# Binder mutations against a class-I glutamine amidotransferase

The target was a class-I glutamine amidotransferase from the Microgenomates group.

Target sequence: MRSILIIEHAKGRANGLVKEANKYRIPYQIWKPYEDEELLEEITEFSGLIVGGGPMGVYETEKYTFFKVEMGLIENAFQHATPTFGVCLGAQLIAQMLGSKIEKTFWRWGFMFVKPTEESVKDPMYTGIKYPFPTFQFHQDEVLDLPPDSILTLTSDNCTIEGFRLLKYPVWGIQAHPEIGLEKALAILSSVSGLTSEDLISMLSRGQVPNVEMNSRLFENFFKLLPKE

Starting minibinder sequence: MSKKEQKIEIARLARENLPDPKELAIFLKEAVKVFKRNGDFKGDFDFDFDDFDDDDSESVTREEVEEAFEELLNAGDE

Backbone model:
């Protein structure tokens, strides 16, 4: 099997993606366009593409010129039908490339349930996922409308577009962070909001803790879509 | 609810809702920090993702889980 390419947008932000690839024994290469805008390999040398999260807003293209190079690579992946999975910033970047409006709205952080659409039930990416599906959220920017020729796959009360799928290409985007495990998620929550004993009781009693098996199932499903060559 | 009652409730709910021993131990350790914390909180959205690594390499023994419960029940008792 050829390696997947993992795009990292800031130091350490792809660590959870690497852990998922290792868990399923998927060979990978990391590209860090913020350090080196040049990727020597052609996208056709990779079996799949994961576009990771990061601290940038996708609308900051003048400040982060590497986004132009990165978008060119991602467009080539679409043209070659390379399976592609965008996570958080990665989903936002894919949506913006296709004409969606992304704006800063308000911070969402914590474990939040997402809901399927009728399209999720039919989508191999969501095979074996049980709902309601608790996901870790940590973002301020929001995709405001679907890309052209795409399907809404996940939604929530707090963020209409939690997941989408392109009709013409094997491309998925998810706003959540399925790659962030419980320990890192709790550390983030403790850092941004300060966890109280009441918060801990509330999370547990509402079932709003990560379902590691279900989040990892998303990655398993994506990896099963990779060409076996 | 008193601090003692909160610890007992957290322990009960964690055991019921976190069947994976590794996740259970992680959650209990975070709860210990909550009851030991002495200062006012200031939020930090500029979180450094390099400071953490979710440890995926080790199983957690039954003894380690039980130690985490005991630590929680005794946390902040001074």
């Amino acid at each position: 099997m050829r390696s997947i390419l993992i795009i990292e947008h800031a130091k350490g932000r792809a660590n959870g993606l690497v852990k998922e690839a290792n868990k399923y024994r998927i060979p990978y290469q990391i590209w860090k366009p913020y350090e080196d805008e040049e990727l020597l390999e052609e996208i056709t040398e990779f079996s799949g593409l994961i576009v990771g999260g990061g601290p940038m807003g996708v609308y900051e293209t003048e400040k982060y010129t590497f986004f132009k190079v990165e978008m060119g690579l991602i467009e080539n992946a679409f043209q070659h039908a390379t399976p592609t999975f965008g996570v958080c910033l990665g989903a936002q970047l894919i949506a913006q490339m296709l004409g969606s409006k992304i704006e800063k709205t308000f911070w969402r952080w914590g474990f939040m349930f997402v809901k399927p659409t009728e399209e999720s039930v039919k989508d191999p990416m969501y095979t074996g996922i049980k709902y309601p599906f608790p996901t870790f959220q940590f973002h301020q920017d929001e995709v405001l409308d679907l890309p052209p020729d795409s399907i809404l796959t996940l939604t929530s009360d707090n963020c209409t577009i939690e997941g989408f799928r392109l009709l013409k290409y094997p491309v998925w985007g998810i706003q959540a962070h399925p790659e962030i495990g419980l320990e890192k998620a709790l550390a983030i929550l403790s850092s941004v909001s300060g966890l109280t004993s009441e918060d801990l009781i509330s999370m547990l009693s509402r079932g709003q803790v990560p379902n590691v098996e279900m989040n990892s199932r998303l990655f398993e499903n994506f990896f099963k879509l990779l060409p076996k060559e | 609810m008193s601090k003692k009652e909160q610890k007992i409730e957290i322990a009960r709910l964690a055991r019921e809702n976190l069947p994976d021993p590794k996740e259970l131990a992680i959650f209990l350790k975070e709860a210990v920090k909550v009851f030991k914390r002495n200062g006012d909180f200031k939020g930090d959205f500029d979180f450094d993702f390099d400071d953490f690594d979710d440890d995926d390499s080790e199983s957690v023994t039954r003894e380690e889980v039980e130690e985490a419960f005991e630590e929680l029940l005794n946390a902040g008792d001074e």

All structures and binding effects described here were predicted by computation, not measured in a laboratory.

## Trial 1: Aspartate 55 to glutamate

Mutating binder aspartate 55 to glutamate was computed to be strongly unfavorable. This loop residue had only grazed target Lys19 and Glu183, and the longer side chain formed a salt bridge with Lys19. However, binder Asp53 moved near the like-charged Glu183 and binder Glu30 left target Leu195, shifts that may have outweighed the gain.

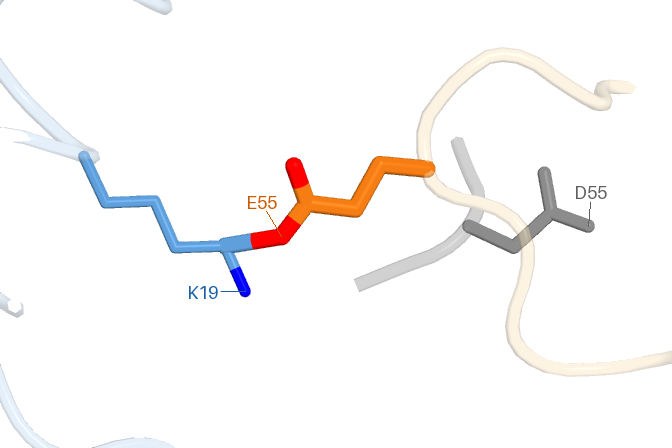
Aspartate 55 to glutamate near target Lys19, with the old side chain gray, the new one orange and the target blue. Here and below, any dashes link polar atoms that lie close in one sampled model; the text goes by what most predictions agree on, which may be fewer bonds.

## Trial 2: Phenylalanine 41 to leucine

With binder phenylalanine 41 changed to leucine, predicted affinity decreased sharply. The ring had rested on target Ser191 through Gly194, whereas leucine found no lasting contact, and binder Phe27 also lost target Leu186. A broad, flat side chain probably suited this loop position better.

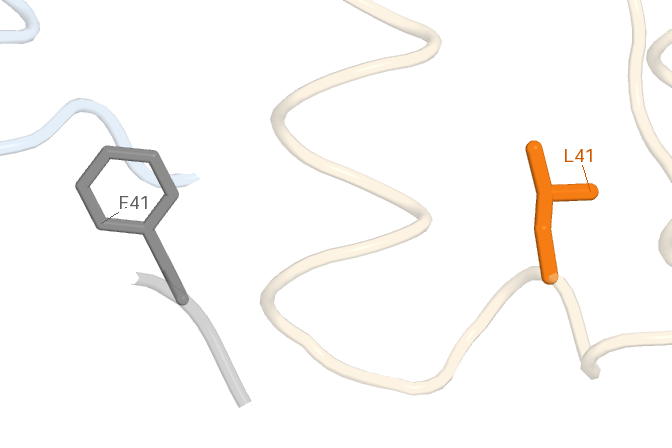
Phenylalanine 41 to leucine, with no target residue near enough to show.

## Trial 3: Isoleucine 26 to leucine

The binder mutation isoleucine 26 to leucine scored far below the current lead, still the starting design. Isoleucine, in helix 2, had packed against target Leu182 and Glu183. The mutant could not be placed reliably on the target, which suggested that shape mattered here as well as hydrophobicity.

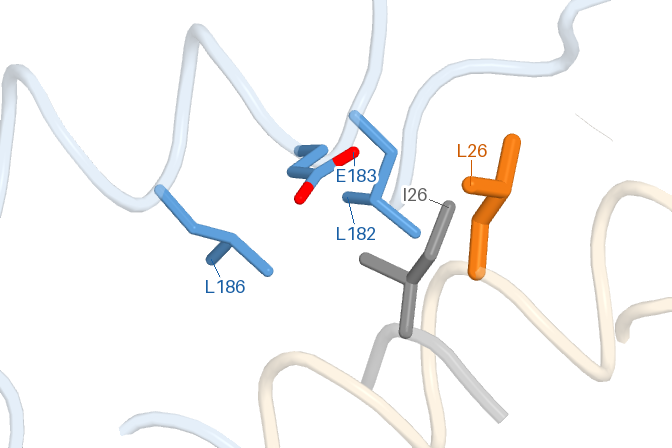
Isoleucine 26 to leucine beside target Leu182, Glu183 and Leu186.

## Trial 4: Phenylalanine 52 to leucine

Changing binder phenylalanine 52 to leucine left predicted affinity about the same, and the mutation was not kept. The ring's contacts with target Lys184 and Ala187 vanished without replacement, so they apparently contributed little.

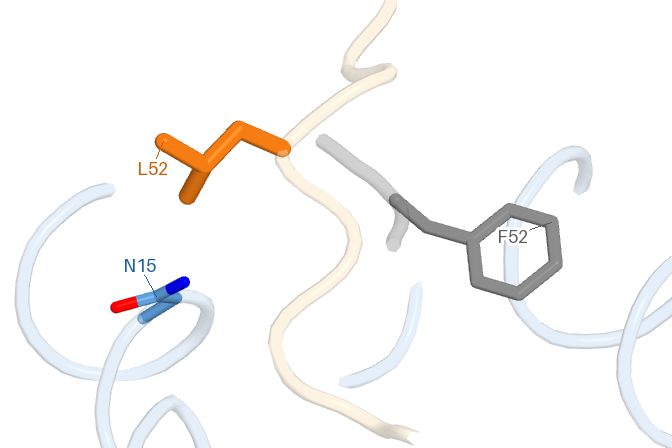
Phenylalanine 52 to leucine near target Asn15.

## Trial 5: Glutamate 23 to aspartate and alanine 31 to leucine

Together, binder glutamate 23 to aspartate and alanine 31 to leucine were computed to be highly unfavorable. In helix 2, Glu23 had lain against target Leu182 and Val212, while Ala31 just reached target Leu200. No dependable binding arrangement emerged. Shortening one residue or crowding the other could have been responsible.

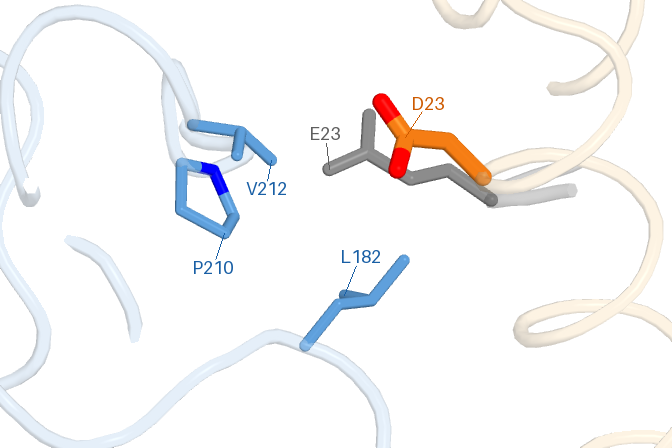
Glutamate 23 to aspartate beside target Leu182, Pro210 and Val212.

## Trial 6: Glutamate 9 to aspartate

Predicted affinity decreased greatly when binder glutamate 9 became aspartate. Glu9, in helix 1, had leaned on target Ile201, and the mutant's position on the target was uncertain. Aspartate is shorter and a poorer helix former, so the cost may have involved the helix itself.

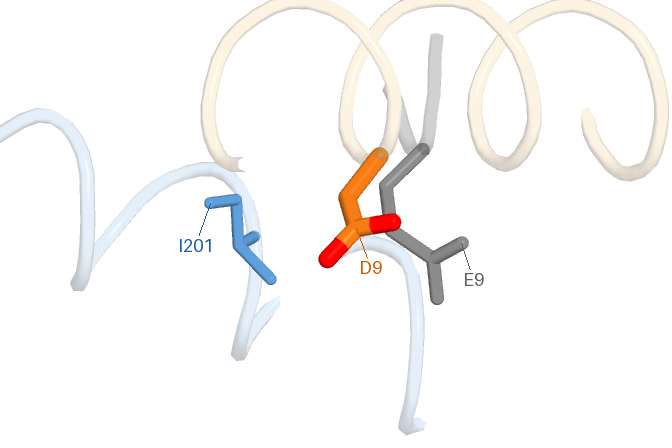
Glutamate 9 to aspartate beside target Ile201.

## Trial 7: Phenylalanine 49 to isoleucine

Binder phenylalanine 49 to isoleucine scored below the current lead. From its loop, the ring had reached target Arg13, Ile180 and Ile188. Isoleucine held none of these contacts, probably because it lacked the reach.

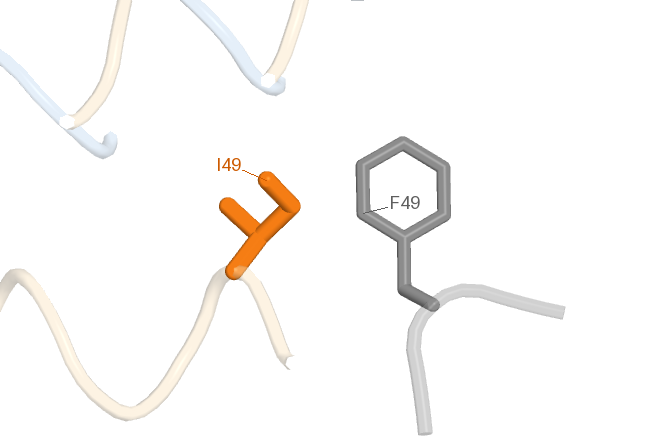
Phenylalanine 49 to isoleucine, with no target residue in close range.

## Trial 8: Leucine 13 to lysine and aspartate 44 to serine

Combining binder leucine 13 to lysine with aspartate 44 to serine caused a large decrease in predicted affinity. Leu13, in helix 1, had covered target Ile201, Leu204 and Ser205, while the loop backbone at Asp44 hydrogen-bonded to target Ser191. The mutant had no reliable placement. A charge on that hydrophobic patch was a plausible cause, though neither mutation was tested alone.

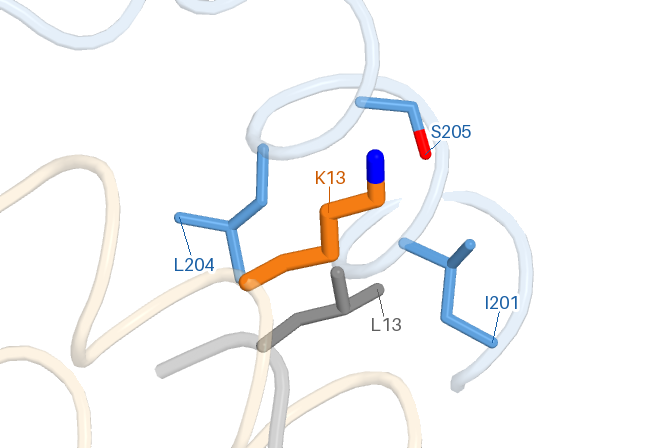
Leucine 13 to lysine beside target Ile201, Leu204 and Ser205.

## Trial 9: Aspartate 54 to glutamate

Lengthening binder aspartate 54 to glutamate was computed to be very unfavorable. This loop aspartate had hydrogen-bonded to the target backbone at Gly181, Glu183 and Lys184. Glutamate lost those bonds yet stayed near the negative Glu183. Its extra methylene probably displaced the carboxylate, leaving the repulsion uncompensated.

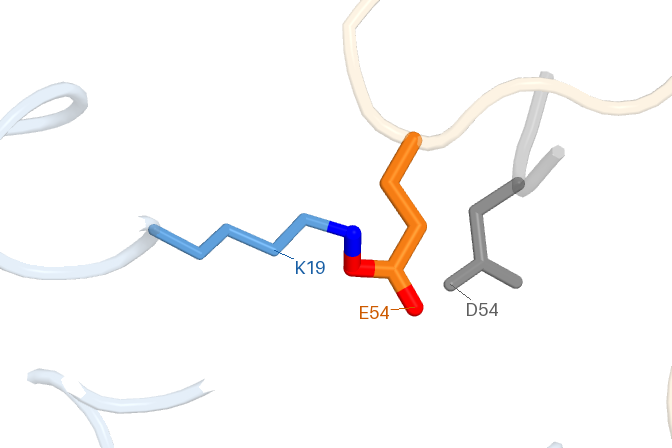
Aspartate 54 to glutamate near target Lys19.

## Trial 10: Glutamate 9 to aspartate and isoleucine 26 to valine

The binder carrying glutamate 9 to aspartate and isoleucine 26 to valine scored far below the current lead. These positions had contacted target Ile201 and the Leu182–Glu183 pair, respectively, and the mutant complex could not be modelled with confidence. Because Asp9 alone had done the same, valine's effect remained unknown.

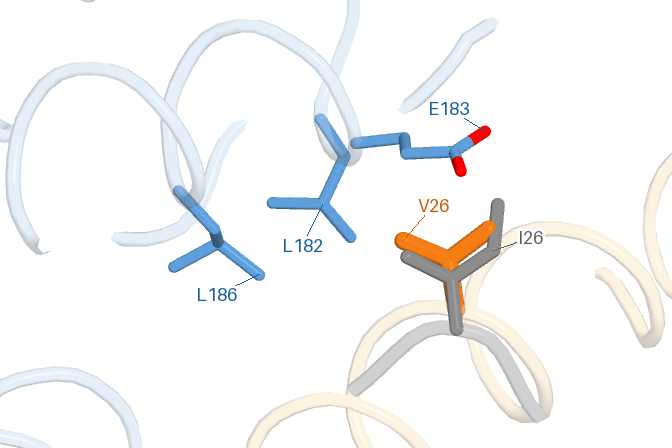
Isoleucine 26 to valine beside target Leu182, Glu183 and Leu186.

## Trial 11: Phenylalanine 27 to valine

Replacing binder phenylalanine 27 with valine decreased predicted affinity steeply. The ring had projected from helix 2 onto target Leu186, Leu200 and Leu204. Valine only brushed Leu182, Leu186 and Leu204, and was likely too small to fill this hydrophobic surface.

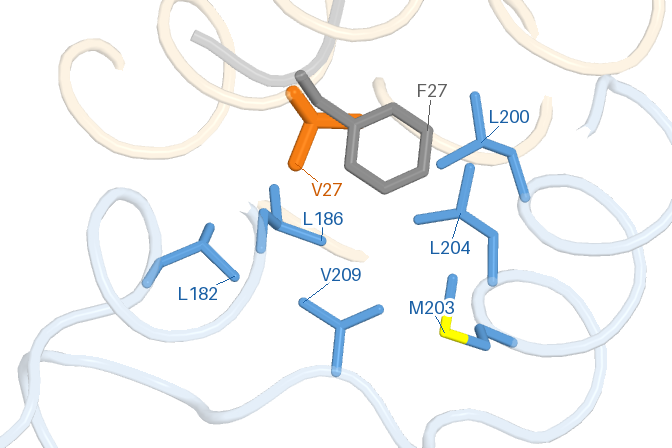
Phenylalanine 27 to valine among target Leu182, Leu186, Leu200, Met203, Leu204 and Val209.

## Trial 12: Asparagine 17 to glutamine and glutamate 30 to phenylalanine

With binder asparagine 17 changed to glutamine and glutamate 30 to phenylalanine, predicted affinity increased, and this design became the current lead. Gln17, in helix 1, kept asparagine's contact with target Leu204. In helix 2, Glu30 had lain on target Leu186 and Leu195 and hydrogen-bonded to Ser190. Phenylalanine gave up that bond but packed against all of them and Leu200.

Binder Gly39 also gained a backbone hydrogen bond with target Ser197, while binder Glu9 left target Ile201. Exchanging a charge for a ring among leucines was a plausible source of the gain, but the two mutations were not separated.

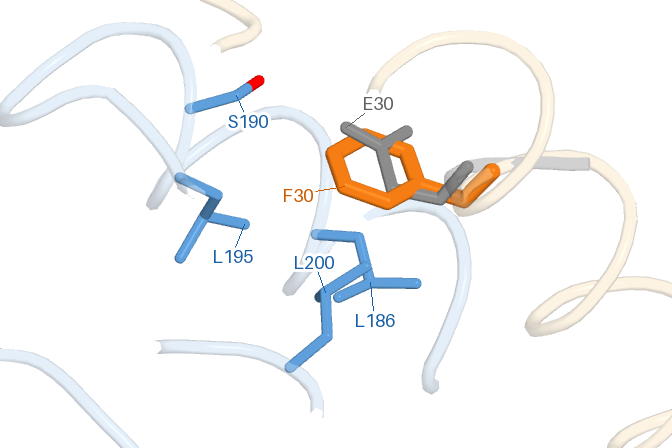
Glutamate 30 to phenylalanine among target Leu186, Ser190, Leu195 and Leu200.

## Trial 13: Phenylalanine 69 to isoleucine

Binder phenylalanine 69 to isoleucine was computed to be favorable and was carried forward into the current lead. Neither side chain at this helix 3 position held contact with the target, so the effect was presumably indirect. The binder's long loop shifted: Lys42 hydrogen-bonded to the backbone of target Ser191, and Phe45 settled on target Ala187 and Ile188, while binder Phe47 and Phe49 shed contacts.

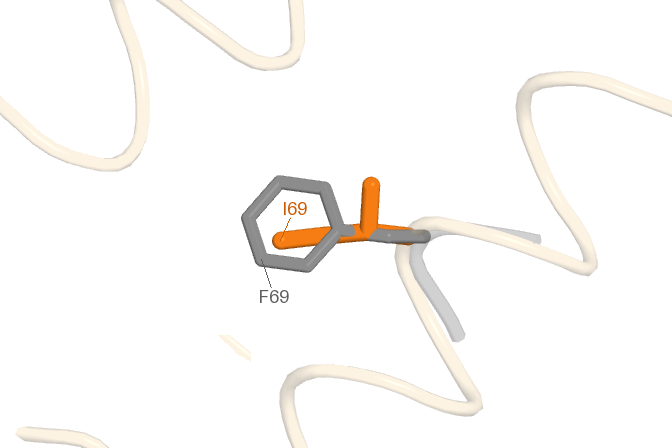
Phenylalanine 69 to isoleucine, with no target residue nearby.

## Trial 14: Glutamate 23 to threonine and phenylalanine 35 to tyrosine

Binder glutamate 23 to threonine, paired with phenylalanine 35 to tyrosine, scored below the current lead. Threonine only skimmed target Leu182 and Val212, where glutamate had packed, while tyrosine retained phenylalanine's contact with target Ser197. Binder Phe27 also lost target Leu186. As in trial 5, a shorter residue 23 may have hurt, but again a second mutation clouded the comparison.

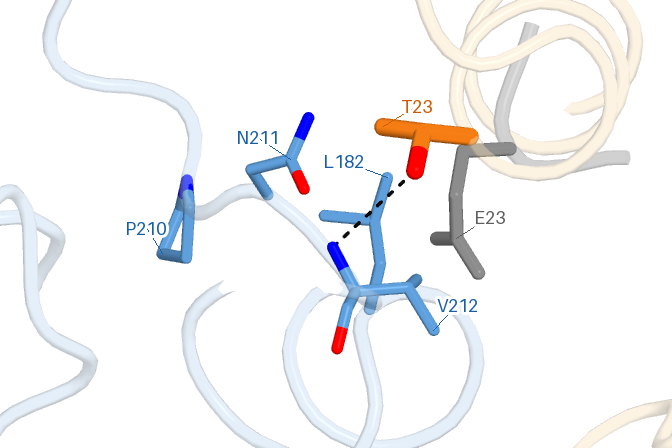
Glutamate 23 to threonine near target Leu182, Pro210, Asn211 and Val212.

## Trial 15: Phenylalanine 47 to aspartate

Mutating binder phenylalanine 47 to aspartate was computed to be roughly neutral and was not retained. This loop residue traded packing on target Arg13, Phe138 and Ile188 for a salt bridge with Arg13. That bridge, with new contacts from binder Phe49 and Phe52, may have offset the lost ring.

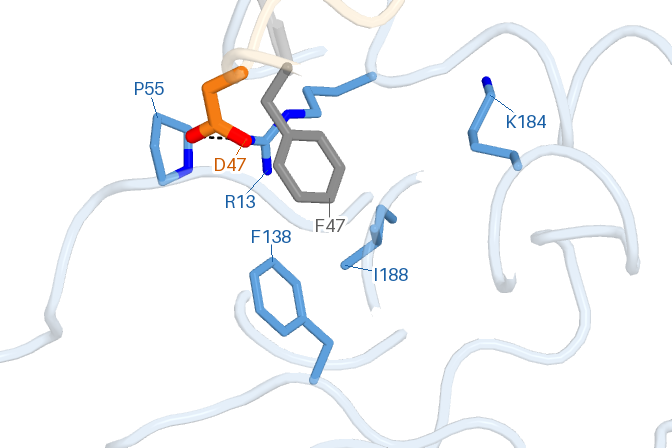
Phenylalanine 47 to aspartate near target Arg13, Pro55, Phe138, Lys184 and Ile188.

## The final design and the target's preferences

The best design came from trial 13 and carried Gln17, Phe30 and Ile69. It scored far above the starting design, with a confidently predicted interface.

Final sequence: MSKKEQKIEIARLAREQLPDPKELAIFLKFAVKVFKRNGDFKGDFDFDFDDFDDDDSESVTREEVEEAIEELLNAGDE

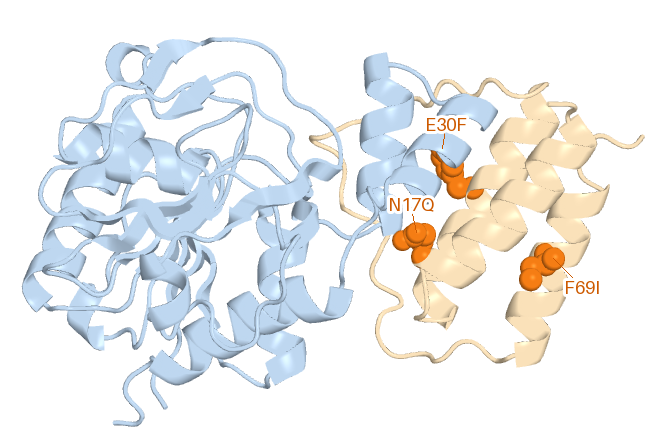
The final complex, with the target pale blue, the binder pale orange and the mutated side chains as orange spheres.

The predictions favored large hydrophobic side chains over target Leu186, Leu195, Leu200 and Leu204. Binder Phe27 had the most direct support, while Phe30 and Leu13 were tested only in paired mutations. They also favored binder Ile26 against target Leu182, Phe41 beside the target's Ser190–Leu195 stretch, and glutamate at position 9 and possibly 23. In the starting design, the binder's long loop preferred phenylalanine at 49 and short aspartates at 54 and 55. Positions 47 and 52 were more tolerant, and isoleucine was preferred at 69, away from the interface.

The predictions argued against shrinking the central aromatic residues, assuming that similar side chains are interchangeable, or counting on a new salt bridge alone to improve binding.